**Antibody Fv mutants against a DUF3783 domain-containing protein**

The target was a DUF3783 domain-containing protein from Coprothermobacter, and the sequence used may be only one domain of it. The binder was an antibody Fv, with a heavy chain (HC) and a light chain (LC), each numbered sequentially. Nothing here was measured in the laboratory: the structures and the binding outcomes alike are computational predictions.

Target sequence: MVASERFLLFHGFTEEELHVLIKTCKTLFPDKDLVFAVTTETNMQWKVSELIEEVLKEHEYMKQQKGV

Starting binder, HC then LC: VH: EVQLVESGGGLVQPGGSLRLSCATSGYVFTFFDIHWMRQAPGKGLEWVAGIAPKHGTASHNQRFMDRFTISVDKSTSTAYMQMNSLRAEDTAVYYCARKRNLPRVRPDYNSPVWGQGTLVTVSS VL: DIQMTQSPSSLSASVGDRVTITCRASQDIGSSLNWYQQKPGKAPKLLIYYARRLQSGVPSRFSGSGSGTDYTLTISSLQPEDFATYYCQQSYRTRWTFGQGTKVEIK

Computed backbone of the complex, before any changes:
């Protein structure tokens, strides 16, 4: 099933590697709603479904703040 | 305007109890972990405990041997620290702070934010 | 726990001096290191987060550097308002730890 958002979760990358990865993804999919996140000690304790849900809630919250 | 406001400090006798509150506003409470720190007069900063509000998962500094217990109330966006069996050496300013637990790649959103502190004095 | 060791414990410097404070972690913390300034009777103020990122509103004379286990806070030209105690802190683990502090005194 295809979602409206494209969620990418990164684990173990350096900040420099992440910047390259994110830039590349945005270049490859310029018209897609790309949502990027990284693992943390806290969120690695969650079910994947919960992690996706919380990150997408944050993504939507941030869009509403900008849209106002 | 992100705000964390500590309250509940005051004067208490040794062996007594206090409950500190960390009232938060201006952000989505479950997106961040809450940490408690303290600073005794003339001393450095010391981490006391942290809690992830999503599941209420807490970590405590073993130095305090379960005398301090943290919790959250998601409906009021407030974290609490229950302090029991207080001792004179627990006299300190207590701070809460948030740290992002869902780090999207947005640098301005990743910086920790601290409250202003609440003083606890444990004295006979 | 990750131990954080600051050096020096105190220093005296003149206005205009370049000041350097170091922080060593007992293990690699992946640049998850913050620097705080604290003046007597005040809450700690965040200066630098993620080893080198300048917090909004902090003067550009403050900078952070380092990686792995070794980190440095630099004040390029010390000002009178920089008289304070400075702390490093790792946030790599949920259990935060702080350096013991470095007191910066003006000659």
């Amino acid at each position: 099933m295809v979602a409206s958002e494209r969620f990418l979760l990164f684990h173990g990358f350096t900040e420099e590697e992440l910047h390259v990865l994110i830039k590349t993804c945005k270049t490859l999919f310029p018209d897609k709603d790309l949502v990027f996140a990284v693992t943390t000690e806290t969120n690695m304790q969650w079910k994947v479904s919960e992690l996706i849900e919380e990150v997408l809630k944050e993504h939507e919250y941030m869009k509403q703040q900008k849209g106002v | 305007e992100v705000q964390l406001v500590e309250s509940g400090g005051g004067l208490v006798q040794p062996g007594g109890s206090l409950r500190l509150s960390c009232a938060t506003s201006g952000y989505v409470f479950t997106f961040f972990d809450i940490h408690w720190m303290r600073q005794a007069p003339g001393k450095g900063l010391e981490w006391v405990a942290g809690i992830a509000p999503k599941h209420g998962t807490a970590s405590h500094n073993q130095r305090f041997m379960d005398r301090f217990t943290i919790s959250v109330d998601k409906s009021t966006s407030t974290a609490y620290m229950q302090m029991n069996s207080l001792r004179a050496e627990d006299t300190a300013v207590y701070y809460c702070a948030r740290k992002r637990n869902l780090p999207r790649v947005r640098p301005d959103y990743n910086s920790p934010v601290w409250g202003q502190g609440t003083l606890v004095t444990v004295s006979s | 726990d990750i131990q954080m060791t600051q050096s020096p414990s105190s220093l005296s410097a003149s206005v205009g001096d370049r000041v350097t404070i170091t922080c060593r972690a007992s293990q690699d913390i992946g640049s998850s290191l913050n620097w705080y300034q604290q003046k007597p009777g005040k809450a700690p103020k965040l200066l630098i987060y993620y080893a080198r990122r300048l917090q909004s509103g902090v003067p550009s004379r403050f900078s952070g550097s380092g990686s792995g286990t070794d980190y440095t806070l630099t004040i390029s030209s010390l000002q009178p308002e920089d008289f304070a105690t400075y702390y490093c802190q790792q946030s790599y683990r949920t259990r935060w730890t702080f350096g013991q502090g470095t007191k910066v005194e003006i000659k």

The target site combines helices, a strand running through Phe36, Ala37 and Val38, and loops carrying Phe13, Thr14, Thr40, Glu41 and Trp46. It is rich in acid (Glu15, Glu50, Glu54, Glu58), with nonpolar surface between. In the starting model, HC CDR3 crossed the middle: Asn101 lay against target Thr42 and Trp46, Leu102 against Trp46 and Glu54, and Pro103 paired backbone to backbone with Val38. HC Lys54 formed a salt bridge with Glu54, and LC Arg52 and Arg53 did so with Glu15. Each mutant below is compared with the template, the best design so far.

1. The first mutant carried HC Asn101 to Met, HC Leu102 to Gly and HC Arg104 to Ser, all in CDR3. It was predicted to bind more weakly than the template, which stayed. Asn101 had made a backbone hydrogen bond to target Thr40, Leu102 had covered Trp46, and Arg104 had hydrogen-bonded to His59. The mutant's pose was too uncertain to show what replaced them. Glycine has no side chain to cover Trp46, which may have contributed.

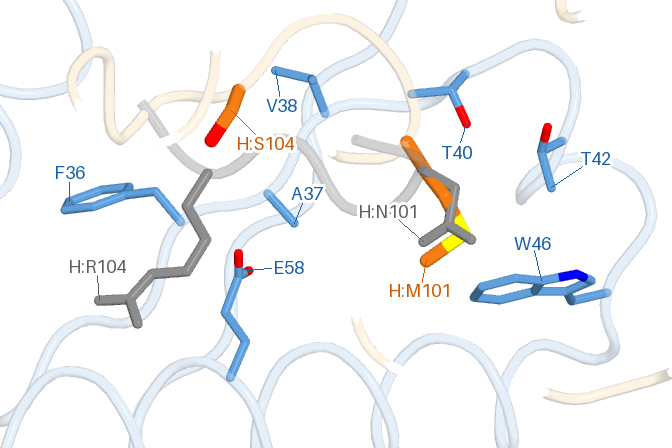
Close-up of HC Asn101 to Met and Arg104 to Ser near target Thr42, Trp46 and Glu58, with old side chains gray, new ones orange and target residues blue. Each close-up shows one of several predicted models, with close polar atoms joined by dashes; the description keeps to bonds found in a majority of the models.

2. Benchmarked against the template, the mutant with HC Asn101 to His, HC Arg106 to Trp and LC Arg93 to Trp ranked lower for predicted binding, and the template was kept. Asn101 had sat against Thr42 and Trp46, while the two arginines only grazed target Met62 and Glu41. No reliable pose emerged for the mutant. The added ring bulk may have fitted poorly, but the three mutations cannot be separated.

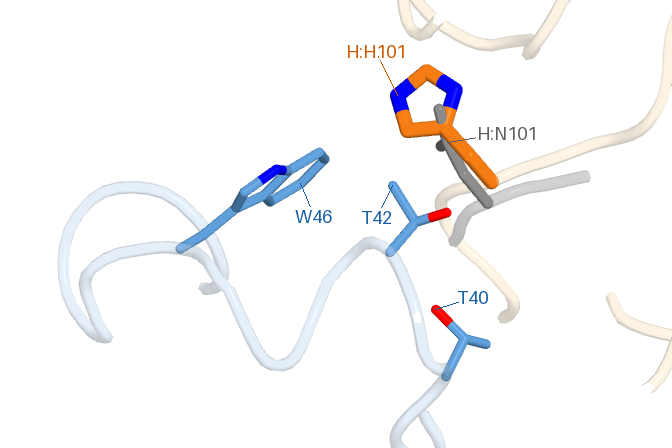
Close-up of HC Asn101 to His near target Thr40, Thr42 and Trp46.

3. HC Asp33 to Gln (CDR1), HC Ala52 to Lys (CDR2) and LC Arg93 to Ile (CDR3) together made for a worse binder by prediction, and none was carried forward. Asp33 had hydrogen-bonded to target Thr42, with Ala52 just within reach of the same residue. The mutant's interface was not modelled with confidence. Two longer side chains beside Thr42 may have crowded it.

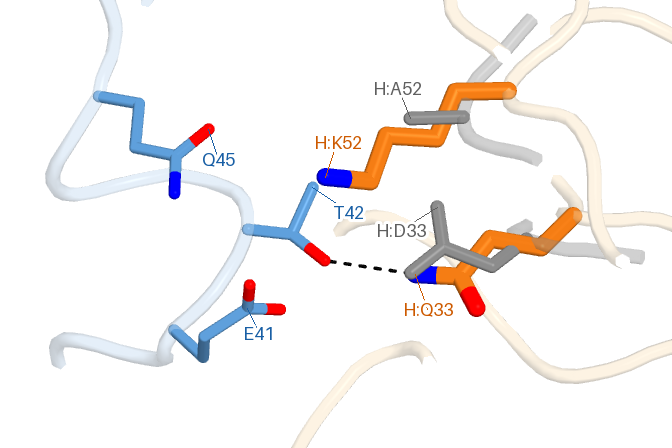
Close-up of HC Ala52 to Lys and Asp33 to Gln near target Glu41, Thr42 and Gln45.

4. For the mutant with HC Leu102 to Phe, HC Pro103 to Leu and LC Arg93 to Pro, binding was predicted to deteriorate, so the template stood. Leu102 had rested on target Trp46 and Glu54, and Pro103 on Val38 and Thr40. The new contacts could not be placed reliably. Both heavy-chain mutations enlarge the side chain, so crowding is a possible cause.

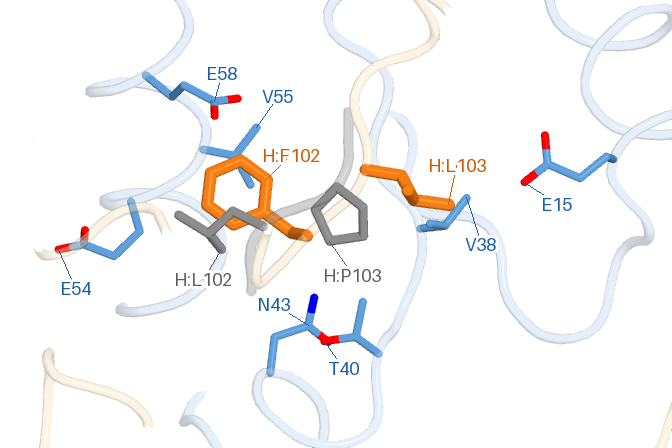
Close-up of HC Leu102 to Phe and Pro103 to Leu near target Val38, Thr40 and Glu54.

5. With HC Tyr27 to Arg, HC Arg100 to Leu and HC Arg104 to His, predicted binding was about level with the template, which was retained. Arg100 lost its salt bridge with target Glu58, and Leu100 made no lasting contact. Arg27 formed a new salt bridge with Glu58, however, and His104 hydrogen-bonded to it after Arg104 had used His59. These gains at Glu58 probably offset the lost charge pair.

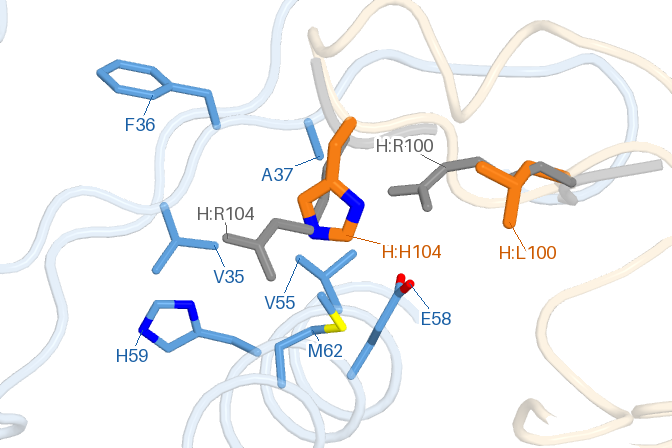
Close-up of HC Arg104 to His and Arg100 to Leu near target Glu58, His59 and Met62.

6. The next mutant combined HC Asn101 to Tyr, HC Leu102 to Lys and LC Arg93 to Tyr. It was predicted to bind more weakly than the template and was dropped. The template's Asn101 and Leu102 had both lain against target Trp46, but the mutant gave no dependable pose. A charged lysine is a poor substitute for a nonpolar leucine beside tryptophan, which may be part of the reason.

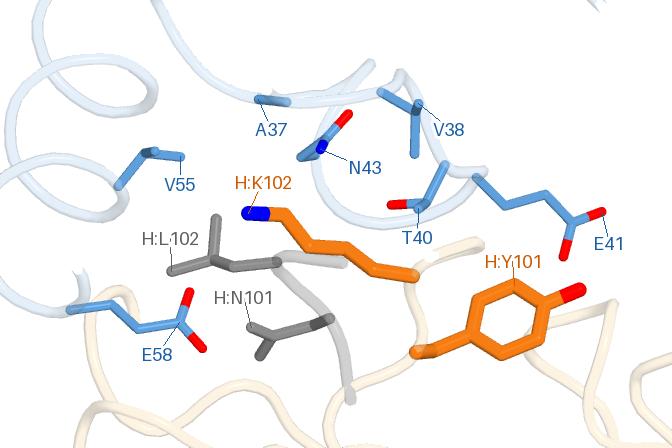
Close-up of HC Asn101 to Tyr and Leu102 to Lys near target Thr40, Asn43 and Glu58.

7. Benchmarked against the template, the mutant with HC Asn101 to Asp, HC Arg104 to Thr and LC Thr94 to Ile probably ranked lower for predicted binding, though with some doubt. The template was kept. LC Thr94 had hydrogen-bonded to target Glu41 through both backbone and side chain. Isoleucine cannot make the side-chain bond, a plausible loss, but the mutant's contacts remained unresolved.

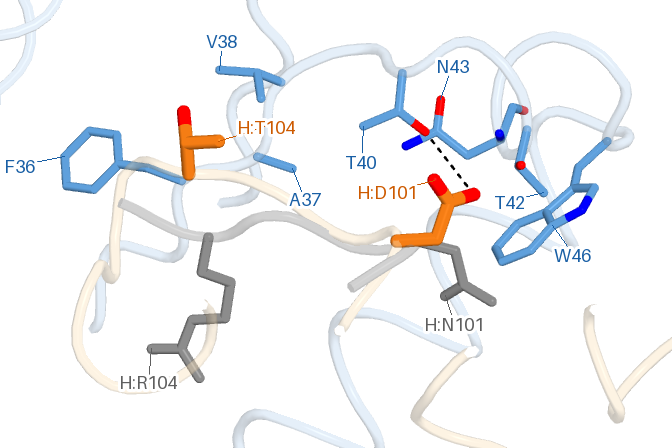
Close-up of HC Asn101 to Asp and Arg104 to Thr near target Thr40, Thr42 and Trp46.

8. HC His55 to Asn (CDR2), HC Arg104 to Thr (CDR3) and LC Tyr50 to Gln (CDR2) made for a worse predicted binder, and the template was unchanged. His55 had hydrogen-bonded to target Glu50, Arg104 to His59, and Tyr50 had lain against Glu15. The model did not settle on a mutant interface. Threonine is shorter than arginine and uncharged, so it may not have replaced Arg104's reach.

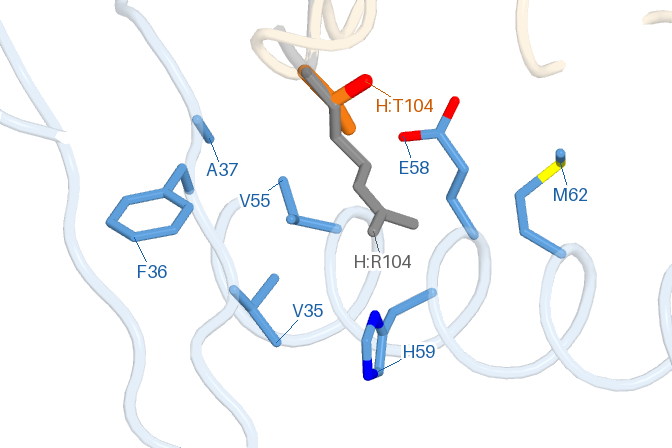
Close-up of HC Arg104 to Thr near target Val55, Glu58 and His59.

9. For the mutant with HC Asp33 to Thr, HC Leu102 to Phe and LC Arg52 to Trp, predicted binding persisted at about the template's level, and the template was retained. Phe102 spread over target Asn43, Trp46, Leu51, Glu54 and Val55. Against that, Thr33 touched Thr42 without the former hydrogen bond, and both light-chain salt bridges with Glu15 were gone, although Trp52 hydrogen-bonded there. Wider nonpolar contact probably balanced the lost polar ones.

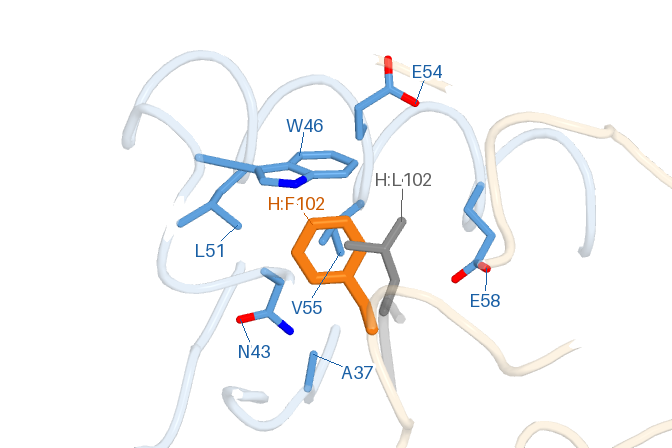
Close-up of HC Leu102 to Phe near target Asn43, Trp46, Leu51 and Val55.

10. With HC Phe31 to Trp, HC Pro103 to Gly and LC Gly30 to Asn, predicted binding rose far above the template, and all three mutations entered the new template. Trp31 kept contact with target Lys57 and Glu58, added Tyr61, and hydrogen-bonded to Glu54. Gly103 kept the backbone pairing with Val38 but lost side-chain contact. LC Asn30 hydrogen-bonded to the backbone of Phe13. Tryptophan's larger aromatic surface may have helped, but the gain belongs to the set.

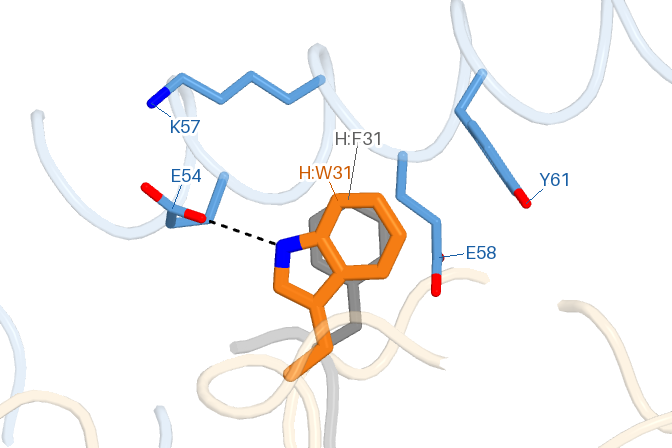
Close-up of HC Phe31 to Trp near target Glu54, Lys57, Glu58 and Tyr61.

11. The next mutant carried HC Ala52 to Asp (CDR2), HC Arg106 to Lys and HC Tyr109 to Glu (both CDR3). It was predicted to bind more strongly than the template and replaced it. Asp52 settled against target Thr42 and hydrogen-bonded to Trp46, where alanine had made only slight contact. Lys106 and Glu109 had no stable contact, and Tyr109's contact with Met62 was lost. Asp52's new polar contacts are the likeliest contributor, though no mutant isolates them.

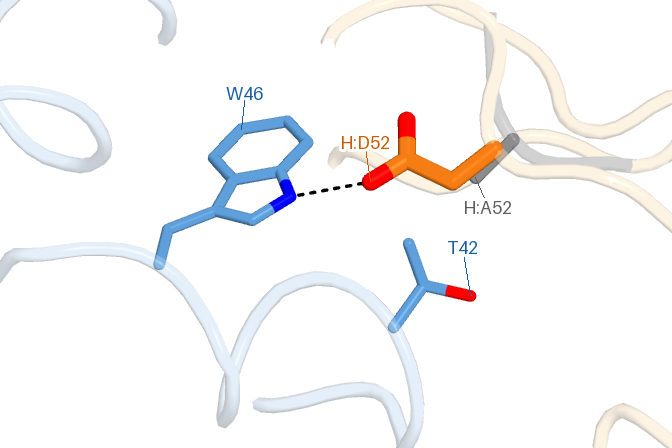
Close-up of HC Ala52 to Asp near target Thr42 and Trp46.

12. Benchmarked against the new template, the mutant with HC Leu102 to Tyr, HC Arg104 to Ser and LC Tyr50 to Arg ranked far lower for predicted binding, and it was set aside. Tyr102 reached target Ala37, Asn43, Val55 and Glu58, and Arg50 gained a salt bridge with Glu15. Ser104, however, gave up arginine's salt bridge with Glu58, leaving HC Glu109 close to that like charge. Poorer charge balance at Glu58 is a reasonable inference.

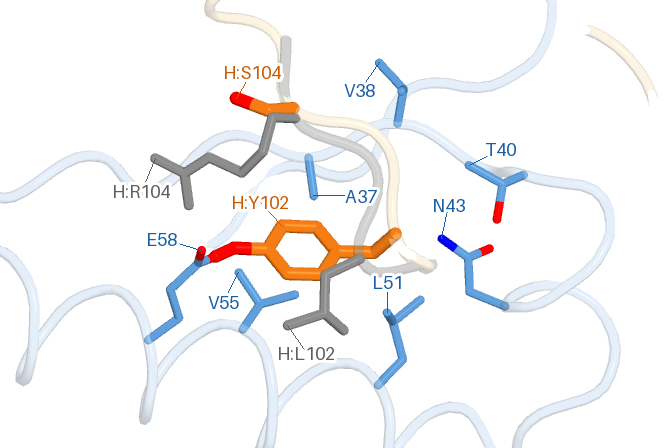
Close-up of HC Leu102 to Tyr and Arg104 to Ser near target Val38, Asn43, Val55 and Glu58.

13. HC Trp31 to Asn, HC Asp52 to Ser and HC Asn101 to Gln made for a worse predicted binder, so the template stayed. Asn31 lost the contacts with target Lys57, Glu58 and Tyr61 and the hydrogen bond to Glu54. Ser52 made only weak contact with Thr42 and Trp46, whereas Gln101 held most of asparagine's contacts. The loss of aromatic surface at position 31 probably mattered, but Asp52 was lost too.

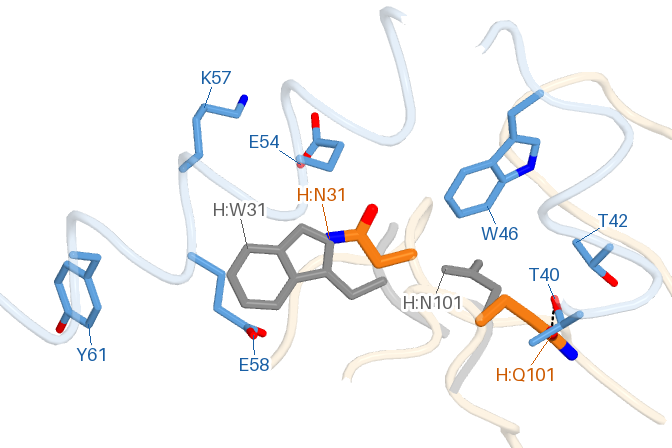
Close-up of HC Asn101 to Gln and Trp31 to Asn near target Thr42, Trp46, Glu54 and Tyr61.

14. For the mutant with HC Lys54 to Pro, LC Tyr50 to Arg and LC Tyr92 to Arg, binding was predicted to deteriorate greatly, and nothing was carried forward. Lys54 had formed a salt bridge with target Glu54 and touched Trp46 and Glu50; proline kept only marginal contact. LC Arg50 gained a salt bridge with Glu15, and Arg92 stayed at the edge of Glu41. Proline carries no charge to pair with the glutamates, a likely part of the loss.

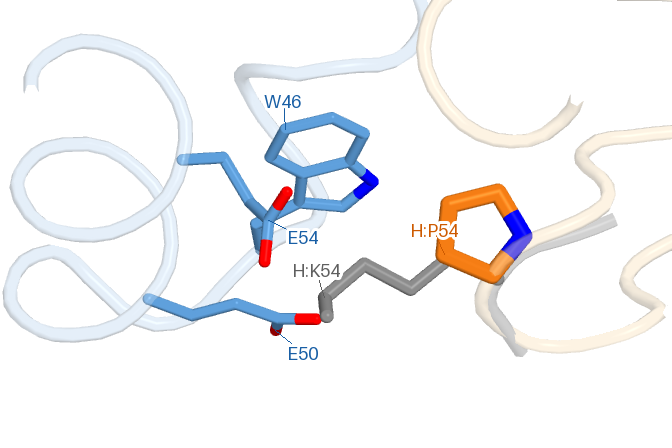
Close-up of HC Lys54 to Pro near target Trp46, Glu50 and Glu54.

15. With HC His55 to Arg, HC Asn101 to Ala and HC Gly103 to Ala, predicted binding fell far below the template, which was kept. Arg55 moved to target Gln45 and Trp46, losing histidine's hydrogen bond to Glu50. Ala101 retained the backbone hydrogen bonds to Thr40 and Asn43, and Ala103 the pairing with Val38. The contacts do not account for so large a drop.

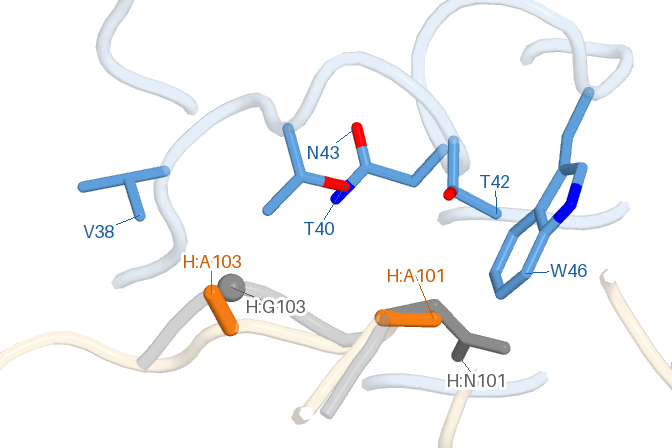
Close-up of HC Asn101 to Ala and Gly103 to Ala near target Val38, Thr40, Asn43 and Trp46.

16. The next mutant carried HC Arg100 to Thr, HC Asn110 to Asp and HC Ser111 to Ala, all in CDR3. It was predicted to bind more strongly than the template, and all three mutations were adopted. Thr100 gave up arginine's salt bridge with target Glu58, and positions 110 and 111 had no stable contact before or after. The contacts therefore do not explain the gain.

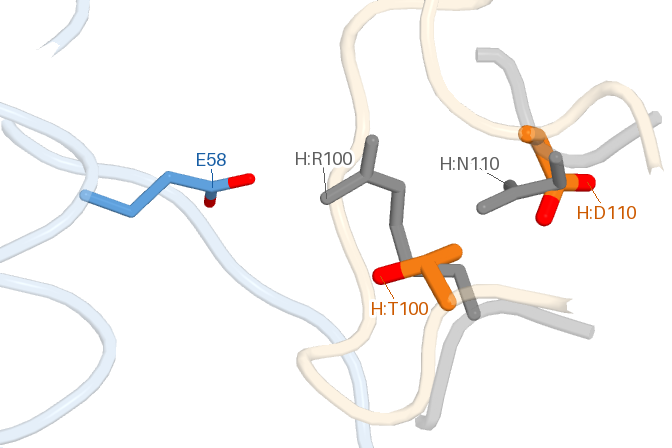
Close-up of HC Arg100 to Thr and Asn110 to Asp near target Glu58.

17. Benchmarked against that template, the mutant with HC Asp33 to Glu, HC Leu102 to Val and HC Gly103 to Arg ranked far lower for predicted binding and was rejected. Glu33 kept its hydrogen bond to target Thr42. Val102 lost the backbone bond to Asn43, and Arg103 gained a salt bridge with Glu15 while LC Arg52 lost its own. A bulky, charged side chain beside nonpolar Val38 may have been unfavorable.

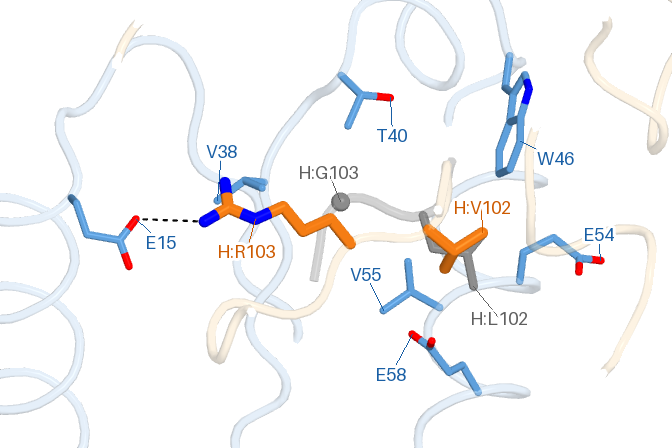
Close-up of HC Leu102 to Val and Gly103 to Arg near target Glu15, Val38, Trp46 and Val55.

The best design overall was the mutant from paragraph 16, predicted to bind far more strongly than the starting antibody.

Final binder, HC then LC: VH: EVQLVESGGGLVQPGGSLRLSCATSGYVFTWFDIHWMRQAPGKGLEWVAGIDPKHGTASHNQRFMDRFTISVDKSTSTAYMQMNSLRAEDTAVYYCARKTNLGRVKPDEDAPVWGQGTLVTVSS VL: DIQMTQSPSSLSASVGDRVTITCRASQDINSSLNWYQQKPGKAPKLLIYYARRLQSGVPSRFSGSGSGTDYTLTISSLQPEDFATYYCQQSYRTRWTFGQGTKVEIK

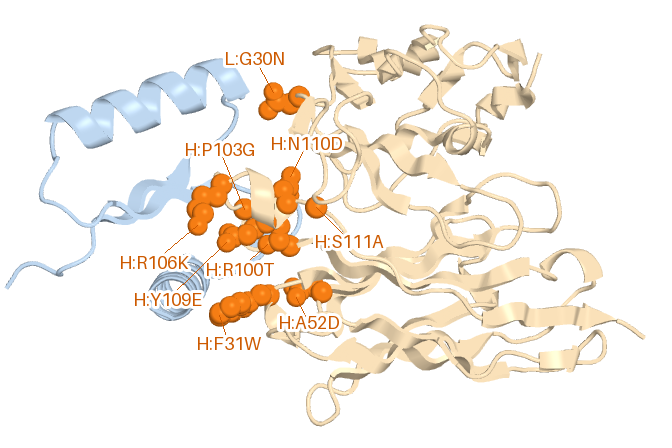
The whole final complex, with the target pale blue, the binder pale orange, and side chains that differ from the start shown as orange spheres.

**What this target wants from a binder**

The predictions favor a heavy-chain center matched to a mixed acidic and nonpolar surface. At HC 31, a large aromatic suits Glu54, Lys57, Glu58 and Tyr61; Trp arrived with a large gain, and Asn appeared in a weaker mutant. At HC 52, Asp suits Thr42 and Trp46, while the sets with Lys or Ser ranked lower. At HC 33, Asp remains the choice: Thr was tolerated in one set, but the longer Gln and Glu came with losses.

HC 54 favors a positive charge facing Glu50 and Glu54, and HC 55 favors the original His. HC 101 favors Asn, since every set replacing it ranked lower, or probably lower, even when contacts survived. HC 102 favors a nonpolar side chain, best as Leu; Phe held level once, while Gly, Lys, Tyr and Val all came with losses. HC 103 favors Gly, whose backbone pairs with Val38; Leu, Ala and Arg fared worse in their sets. Arg at HC 104 can answer Glu58. His was tolerated there in one set, but Ser and Thr were not. Arg100 appears dispensable.

On the light chain, Arg52 and Arg53 pair with Glu15, Tyr50 lies against it, Thr94 holds Glu41, and Asn30 reaches Phe13. Adding Arg at position 50 brought another salt bridge but no predicted benefit in either set. What to avoid, then, is bulk at HC 103, lost positive charge at HC 54, and counting contacts as proof of strength. Because mutations were always tested in threes, these preferences remain inferences about positions, not isolated effects.